The target is a fungal N-terminal domain-containing protein from Cyperoideae, possibly a single domain of it.

Target sequence: MTQWPKKRAAYHVRSISLPCESHPFIANLKEKIRAVQSWVARADASVAGIEAGLSHIELLLLDVSEFLNLSETKTVLQHAAAASIECVLESFLYLVDSYGSMQSEIVAMKQHHFEVQSALRRHDSALIASSLKSQRRIEKKLSHLAATLRTTTKSLHLGHSSDASEVEIVEVLKEAIGATSAATVVLINRVVAVSAAASTAAASMVSCTVRPFKMRSCNGEKEMVIHVKSEELERCIEIVERGTESVLRSLVNSRVLLLNIQSGLI

Starting nanobody, numbered sequentially along the chain: QVQLQESGGGLVQPGGSLRLSCAASGSIGSIEAMGWYRQAPGKQRELVAAISNGGSTAYADSVKGRFTISRDNAKNTVYLQMNSLKPEDTAVYYCTAFDDVLQTLYWGQGTQVTVSS

All structures and outcomes described here are computational predictions of the binding interface, not measurements.

## Step 1: S52L

The binder's S52, in CDR2, hydrogen-bonds to target E232. Replacing it with leucine leaves predicted engagement about unchanged, so the starting design remains the running best. Leucine rests against target V228 and K229, and new polar contacts form nearby, but the salt bridge from binder E32 to K229 disappears. These gains and losses may cancel.

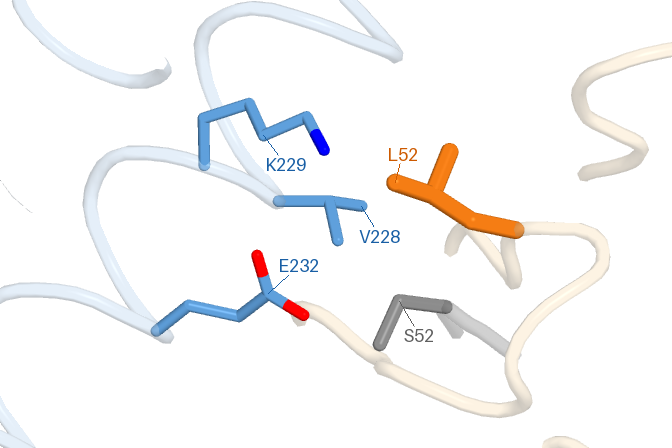
S52L is shown with target V228, K229 and E232, with the old side chain gray, the new one orange and target residues blue. These views use one predicted model apiece and draw its polar contacts as dashes; the text follows the consensus of the predictions, so the two can differ.

## Step 2: T96I

T96, at the base of CDR3, only grazes target M224. With isoleucine here, predicted affinity falls far below the running best. No reliable pose emerges; the site may need threonine's hydroxyl or lack room for a larger residue.

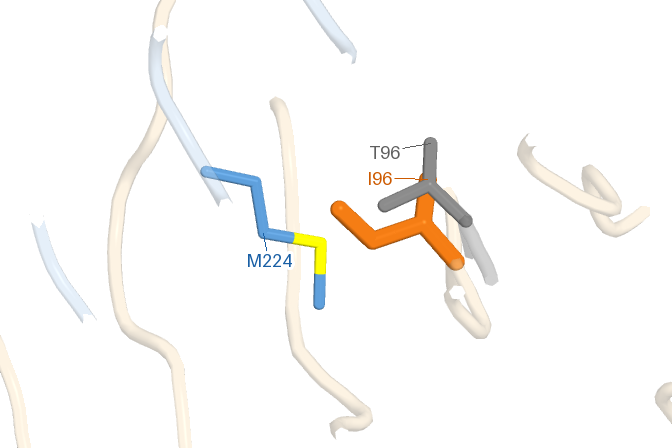
T96I is shown with target M224.

## Step 3: A58L and Q103R

A58, in CDR2, lies against target H227 and V228, while Q103, in CDR3, hydrogen-bonds to target K222. Modelled binding by the A58L/Q103R variant trails the running best, and its placement is uncertain. Leucine may crowd the helix, or arginine may repel K222.

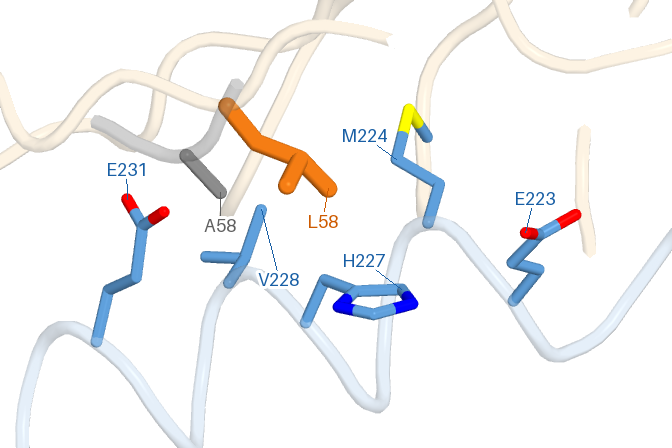
A58L is shown with target E223, M224, H227, V228 and E231.

## Step 4: S52Y and F98L

This step alters S52, the partner of target E232, and F98, a CDR3 residue resting on target V225. The predicted outcome is a large loss, with no dependable pose. Added bulk at 52 or loss of the ring at 98 could be responsible.

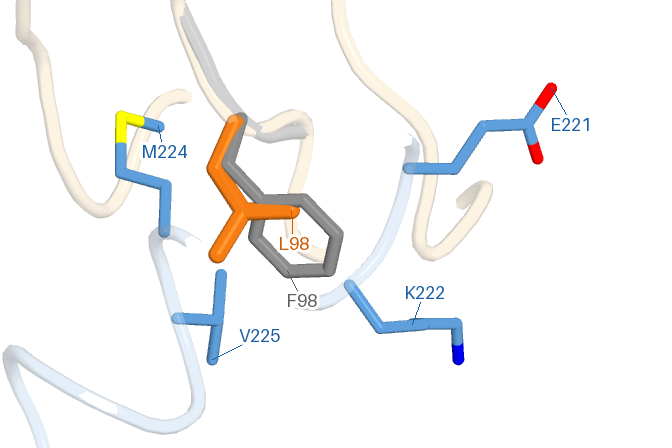
F98L, laid onto the earlier design's pose, is shown with target E221, K222, M224 and V225.

## Step 5: S52K, S56N and F98V

S52 and S56, in CDR2, both meet target E232, and F98 covers target V225. Computed affinity declines steeply with the three substitutions, and the complex is poorly defined. A lysine placed near the glutamate is not enough here, perhaps because valine leaves V225 exposed.

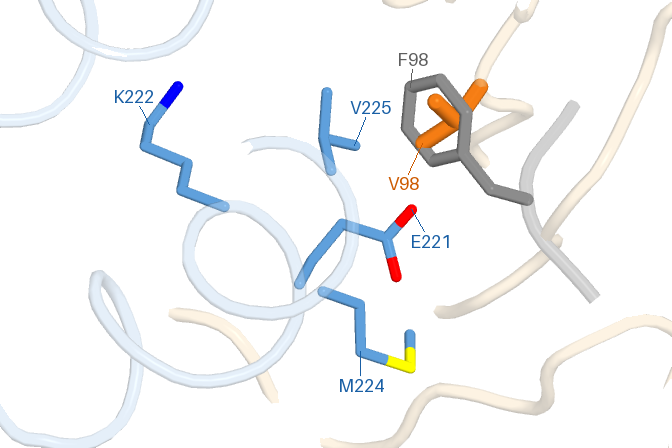
F98V is shown with target E221, K222, M224 and V225.

## Step 6: F98W

Here F98, which contacts target V225, alone becomes tryptophan. Predicted binding surpasses the running best, and F98W is carried forward. Tryptophan keeps V225 and also reaches target K222. Its broader ring probably covers the lysine's hydrocarbon stem as well as the valine.

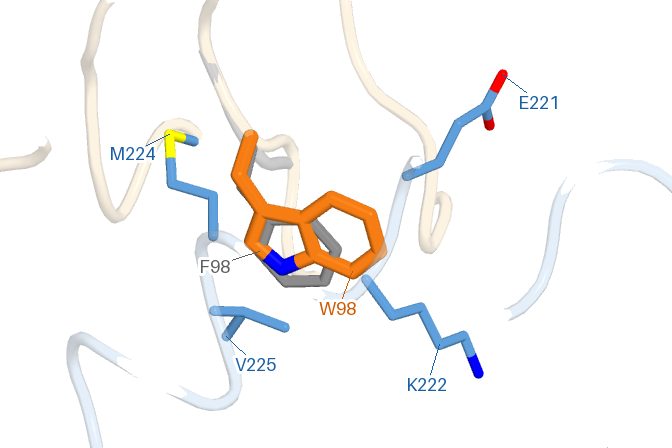
F98W is shown with target E221, K222, M224 and V225.

## Step 7: G35D

G35, in CDR1, makes marginal contact with target M224. Aspartate brings a large loss in predicted engagement and leaves no credible pose. A charged side chain is probably hard to fit in the narrow space beside the nonpolar methionine.

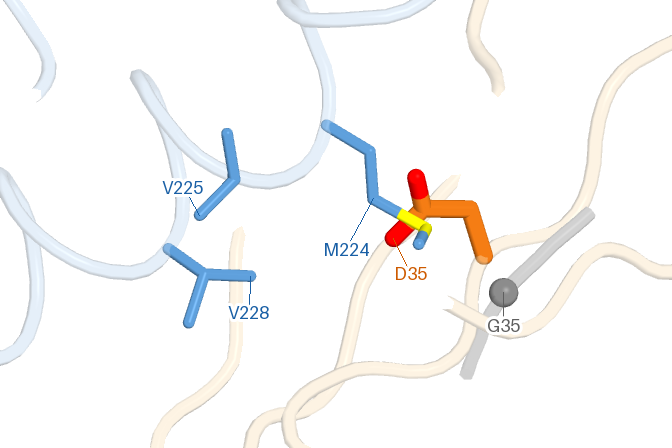
G35D, laid onto the earlier design's pose, is shown with target M224, V225 and V228.

## Step 8: W98Q

W98, lying across target K222 and V225, becomes glutamine. Expected affinity drops far below the running best, and the binder cannot be placed with confidence. This isolated substitution suggests that a flexible amide cannot replace the ring's broad nonpolar face.

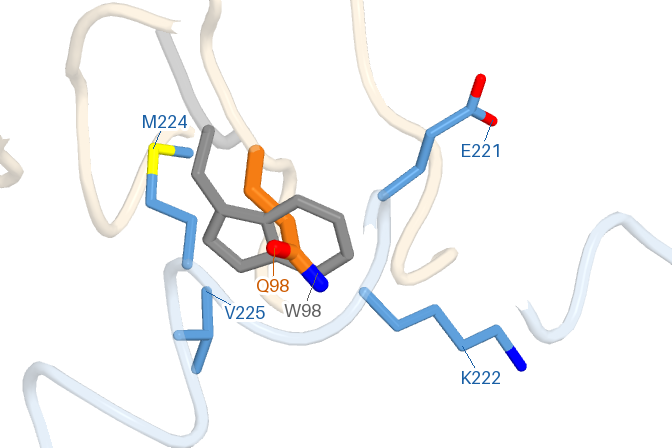
W98Q is shown with target E221, K222, M224 and V225.

## Step 9: G29F, A33V and L102R

A33, in CDR1, brushes target M224, whereas G29 (CDR1) and L102 (CDR3) have no persistent target contact. The variant is predicted to bind better than the running best, and all three substitutions are kept.

V33 fits against target M224 and V225, while F29 and R102 still make no stable contact. Binder T96 settles against M224, Y37 gains a hydrogen bond to target E223, and S56 takes over from S52 in bonding to target E232. Fuller coverage of the hydrophobic patch is a plausible explanation, although valine's share is not isolated.

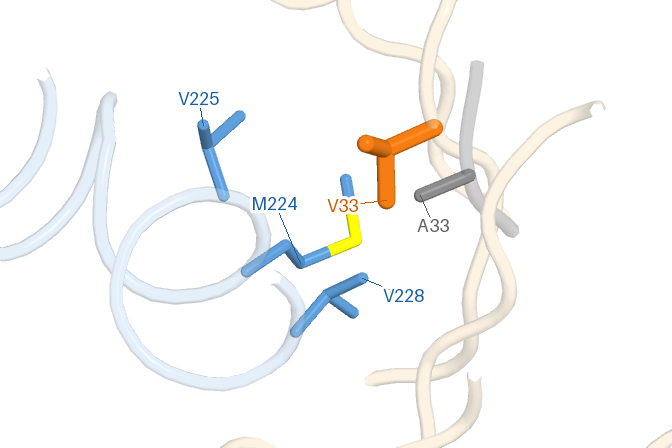
A33V is shown with target M224, V225 and V228.

## Step 10: S52K, S56K and W98Q

S52 now only skims target V228, S56 bonds to target E232, and W98 spans target E221, K222 and V225. The modelled outcome of replacing all three is a large loss, without a reliable pose. W98Q was already damaging alone, so little can be inferred about the lysines.

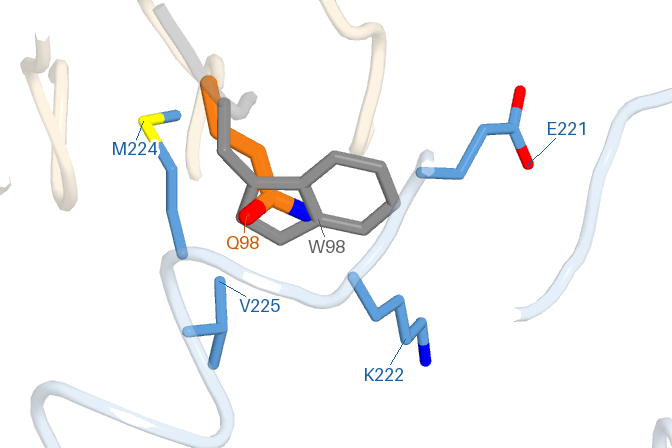
W98Q, laid onto the earlier design's pose, is shown with target E221, K222, M224 and V225.

## Step 11: V33M, S56R and L105V

V33 contacts target M224 and V225, S56 bonds to target E232, and L105, in CDR3, leans on target E221. Predicted affinity declines sharply, and the pose is unresolved. Methionine and arginine may be too long for their sites, or valine too short.

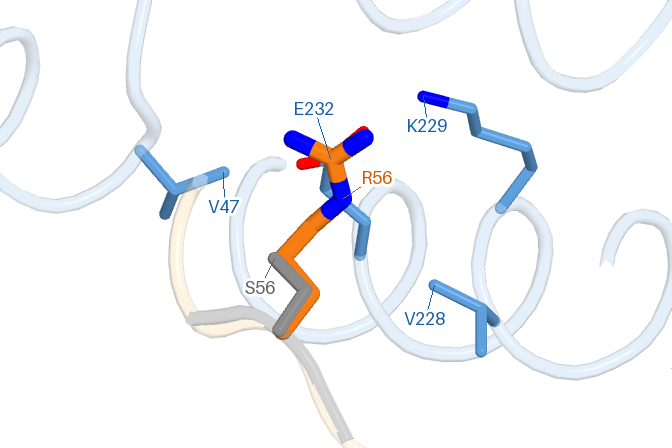
S56R, laid onto the earlier design's pose, is shown with target V47, V228, K229 and E232.

## Step 12: M34I, A58N and L105Y

M34, in CDR1, scarcely meets target M224; A58 lies against target H227 and V228, and L105 against target E221. Computed binding by this variant falls far behind the running best.

I34 remains peripheral, and N58 trades V228 for target E231. Y105 hydrogen-bonds to the backbone of target E221 and K222 and extends over M224 and V225. Meanwhile, binder V33 shifts from V225 to V228, W98 loses E221, and Y37 exchanges its bond to target E223 for one to the M224 backbone. The contacts do not clearly explain so large a loss.

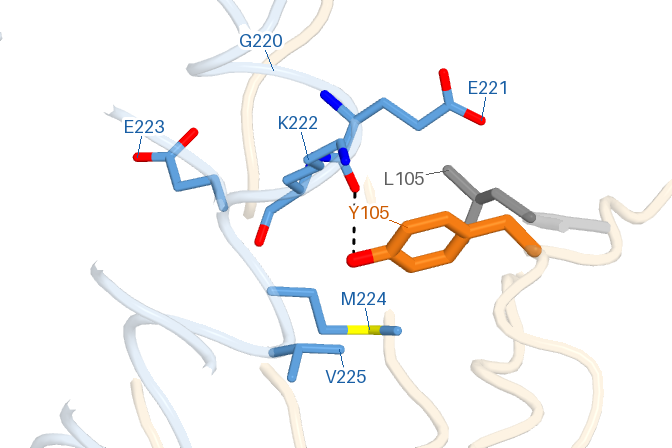
L105Y is shown with target G220, E221, K222, E223, M224 and V225.

## Step 13: G35V and W98E

G35 borders target M224, and W98 covers target E221, K222 and V225. The pair of substitutions causes a large predicted loss, with no trustworthy pose. Both echo earlier steps: valine may crowd position 35, while glutamate removes the ring and brings negative charge near E221.

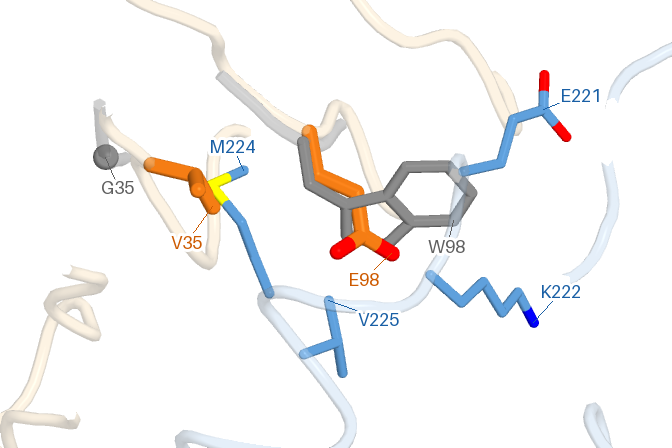
W98E and G35V, laid onto the earlier design's pose, are shown with target E221, K222, M224 and V225.

## Step 14: S52Y and A97Y

S52 lightly touches target V228, and A97, in CDR3, lightly touches target M224. With tyrosine at both, expected affinity is far below the running best and the placement is uncertain. Either ring may be too large for its site.

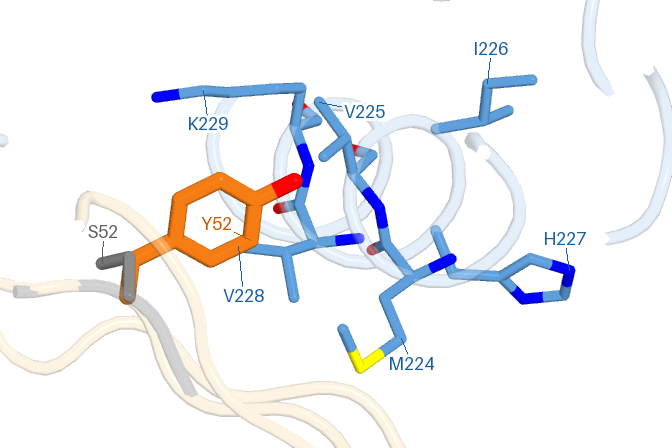
S52Y, laid onto the earlier design's pose, is shown with target M224, V225, I226, H227, V228 and K229.

## Step 15: S52L and Y59F

S52 sits at the edge of target V228, and Y59, also in CDR2, has no lasting target contact. Modelled binding surpasses the running best, and both substitutions are retained.

L52 nestles against target V228, K229 and E232, while F59 just reaches target H227. Binder A50 and V33 also close on V228, with V33 leaving V225. S52L was neutral in step 1, but now serine has no hydrogen bond to forfeit, and the salt bridge from binder E32 to K229 survives. That context may explain the difference, though Y59F could contribute.

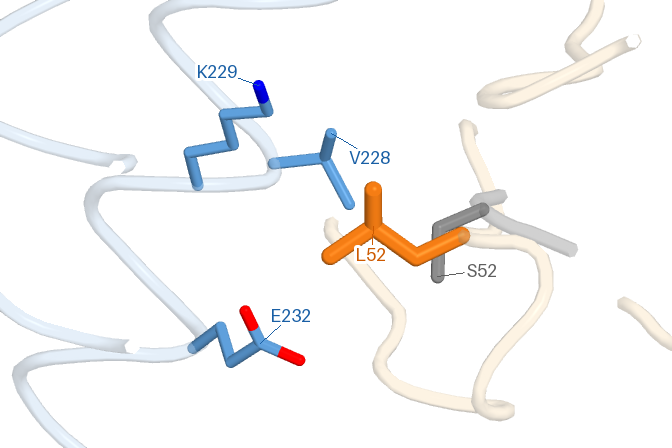
S52L is shown with target V228, K229 and E232.

## Step 16: G54A and A58G

G54, in CDR2, grazes target S46, and A58 sits against target H227, V228 and E231. The predicted outcome for engagement is a large loss. A54 has no consistent contact, and G58 keeps only faint contact with its neighbors. Binder V33 loses V228, and the E32 salt bridge to target K229 breaks. Removing the methyl group at 58 may loosen the fit, or alanine at 54 may strain the loop.

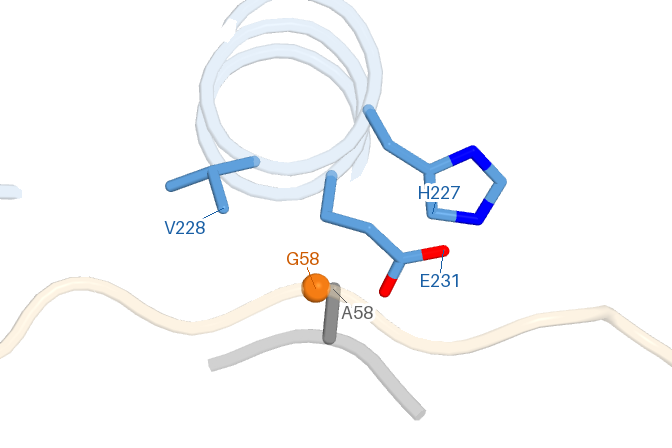
A58G is shown with target H227, V228 and E231.

## Step 17: L52F, G54W and T57S

L52 contacts target V228, K229 and E232; G54 lies near target S46, and T57 near target V228 and E231. Computed affinity declines steeply, and no convincing pose is found. The two rings may overfill the space around CDR2, although no substitution is isolated.

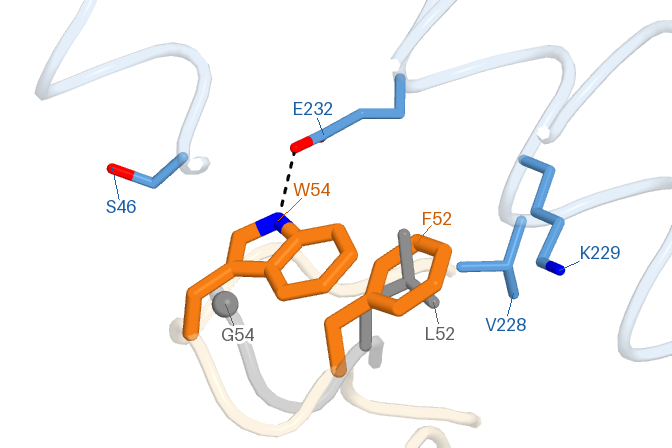
L52F and G54W are shown with target S46, V228, K229 and E232.

## The resulting design

The best design overall comes from step 15 and carries G29F, A33V, S52L, Y59F, F98W and L102R. Its interface is confidently modelled, and it is predicted to bind far better than the starting nanobody.

Final sequence: QVQLQESGGGLVQPGGSLRLSCAASGSIFSIEVMGWYRQAPGKQRELVAAILNGGSTAFADSVKGRFTISRDNAKNTVYLQMNSLKPEDTAVYYCTAWDDVRQTLYWGQGTQVTVSS

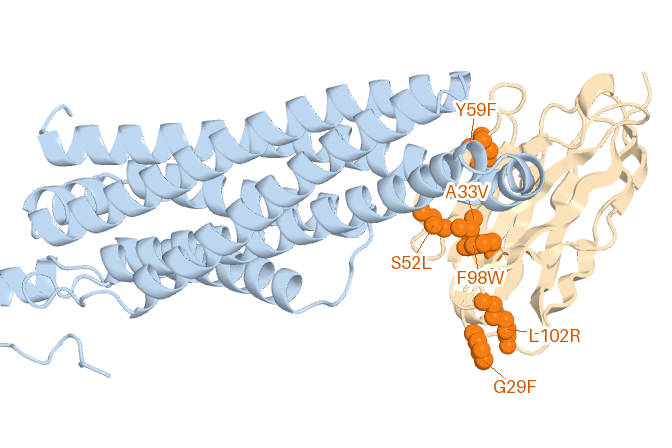
The final complex is shown with the target pale blue, the binder pale orange and the side chains that differ from the start as orange spheres.

The predictions favor close nonpolar coverage of the target helix around M224, V225 and V228. Binder position 98 gives the clearest evidence: it calls for a broad aromatic side chain, preferably tryptophan, over target K222 and V225. Compact V33 and A50 cover M224 and V228, supported by T96 and the framework residues Y37 and L47. Leucine at 52 and alanine at 58 suit the surface around V228, and L105 meets target E221. Polar contacts flank this core, joining binder E32, Y37, S56 and Q103 to target K229, E223, E232 and K222, respectively.

The predictions disfavor glutamine at 98, aspartate at 35 and isoleucine at 96, each damaging alone. Rings or lysine at 52, and departures from S56 or A58, also accompany losses, though only in combination with other substitutions. The favored binder thus places a large ring at 98 and keeps small to medium side chains where CDR1 and CDR2 meet the helix.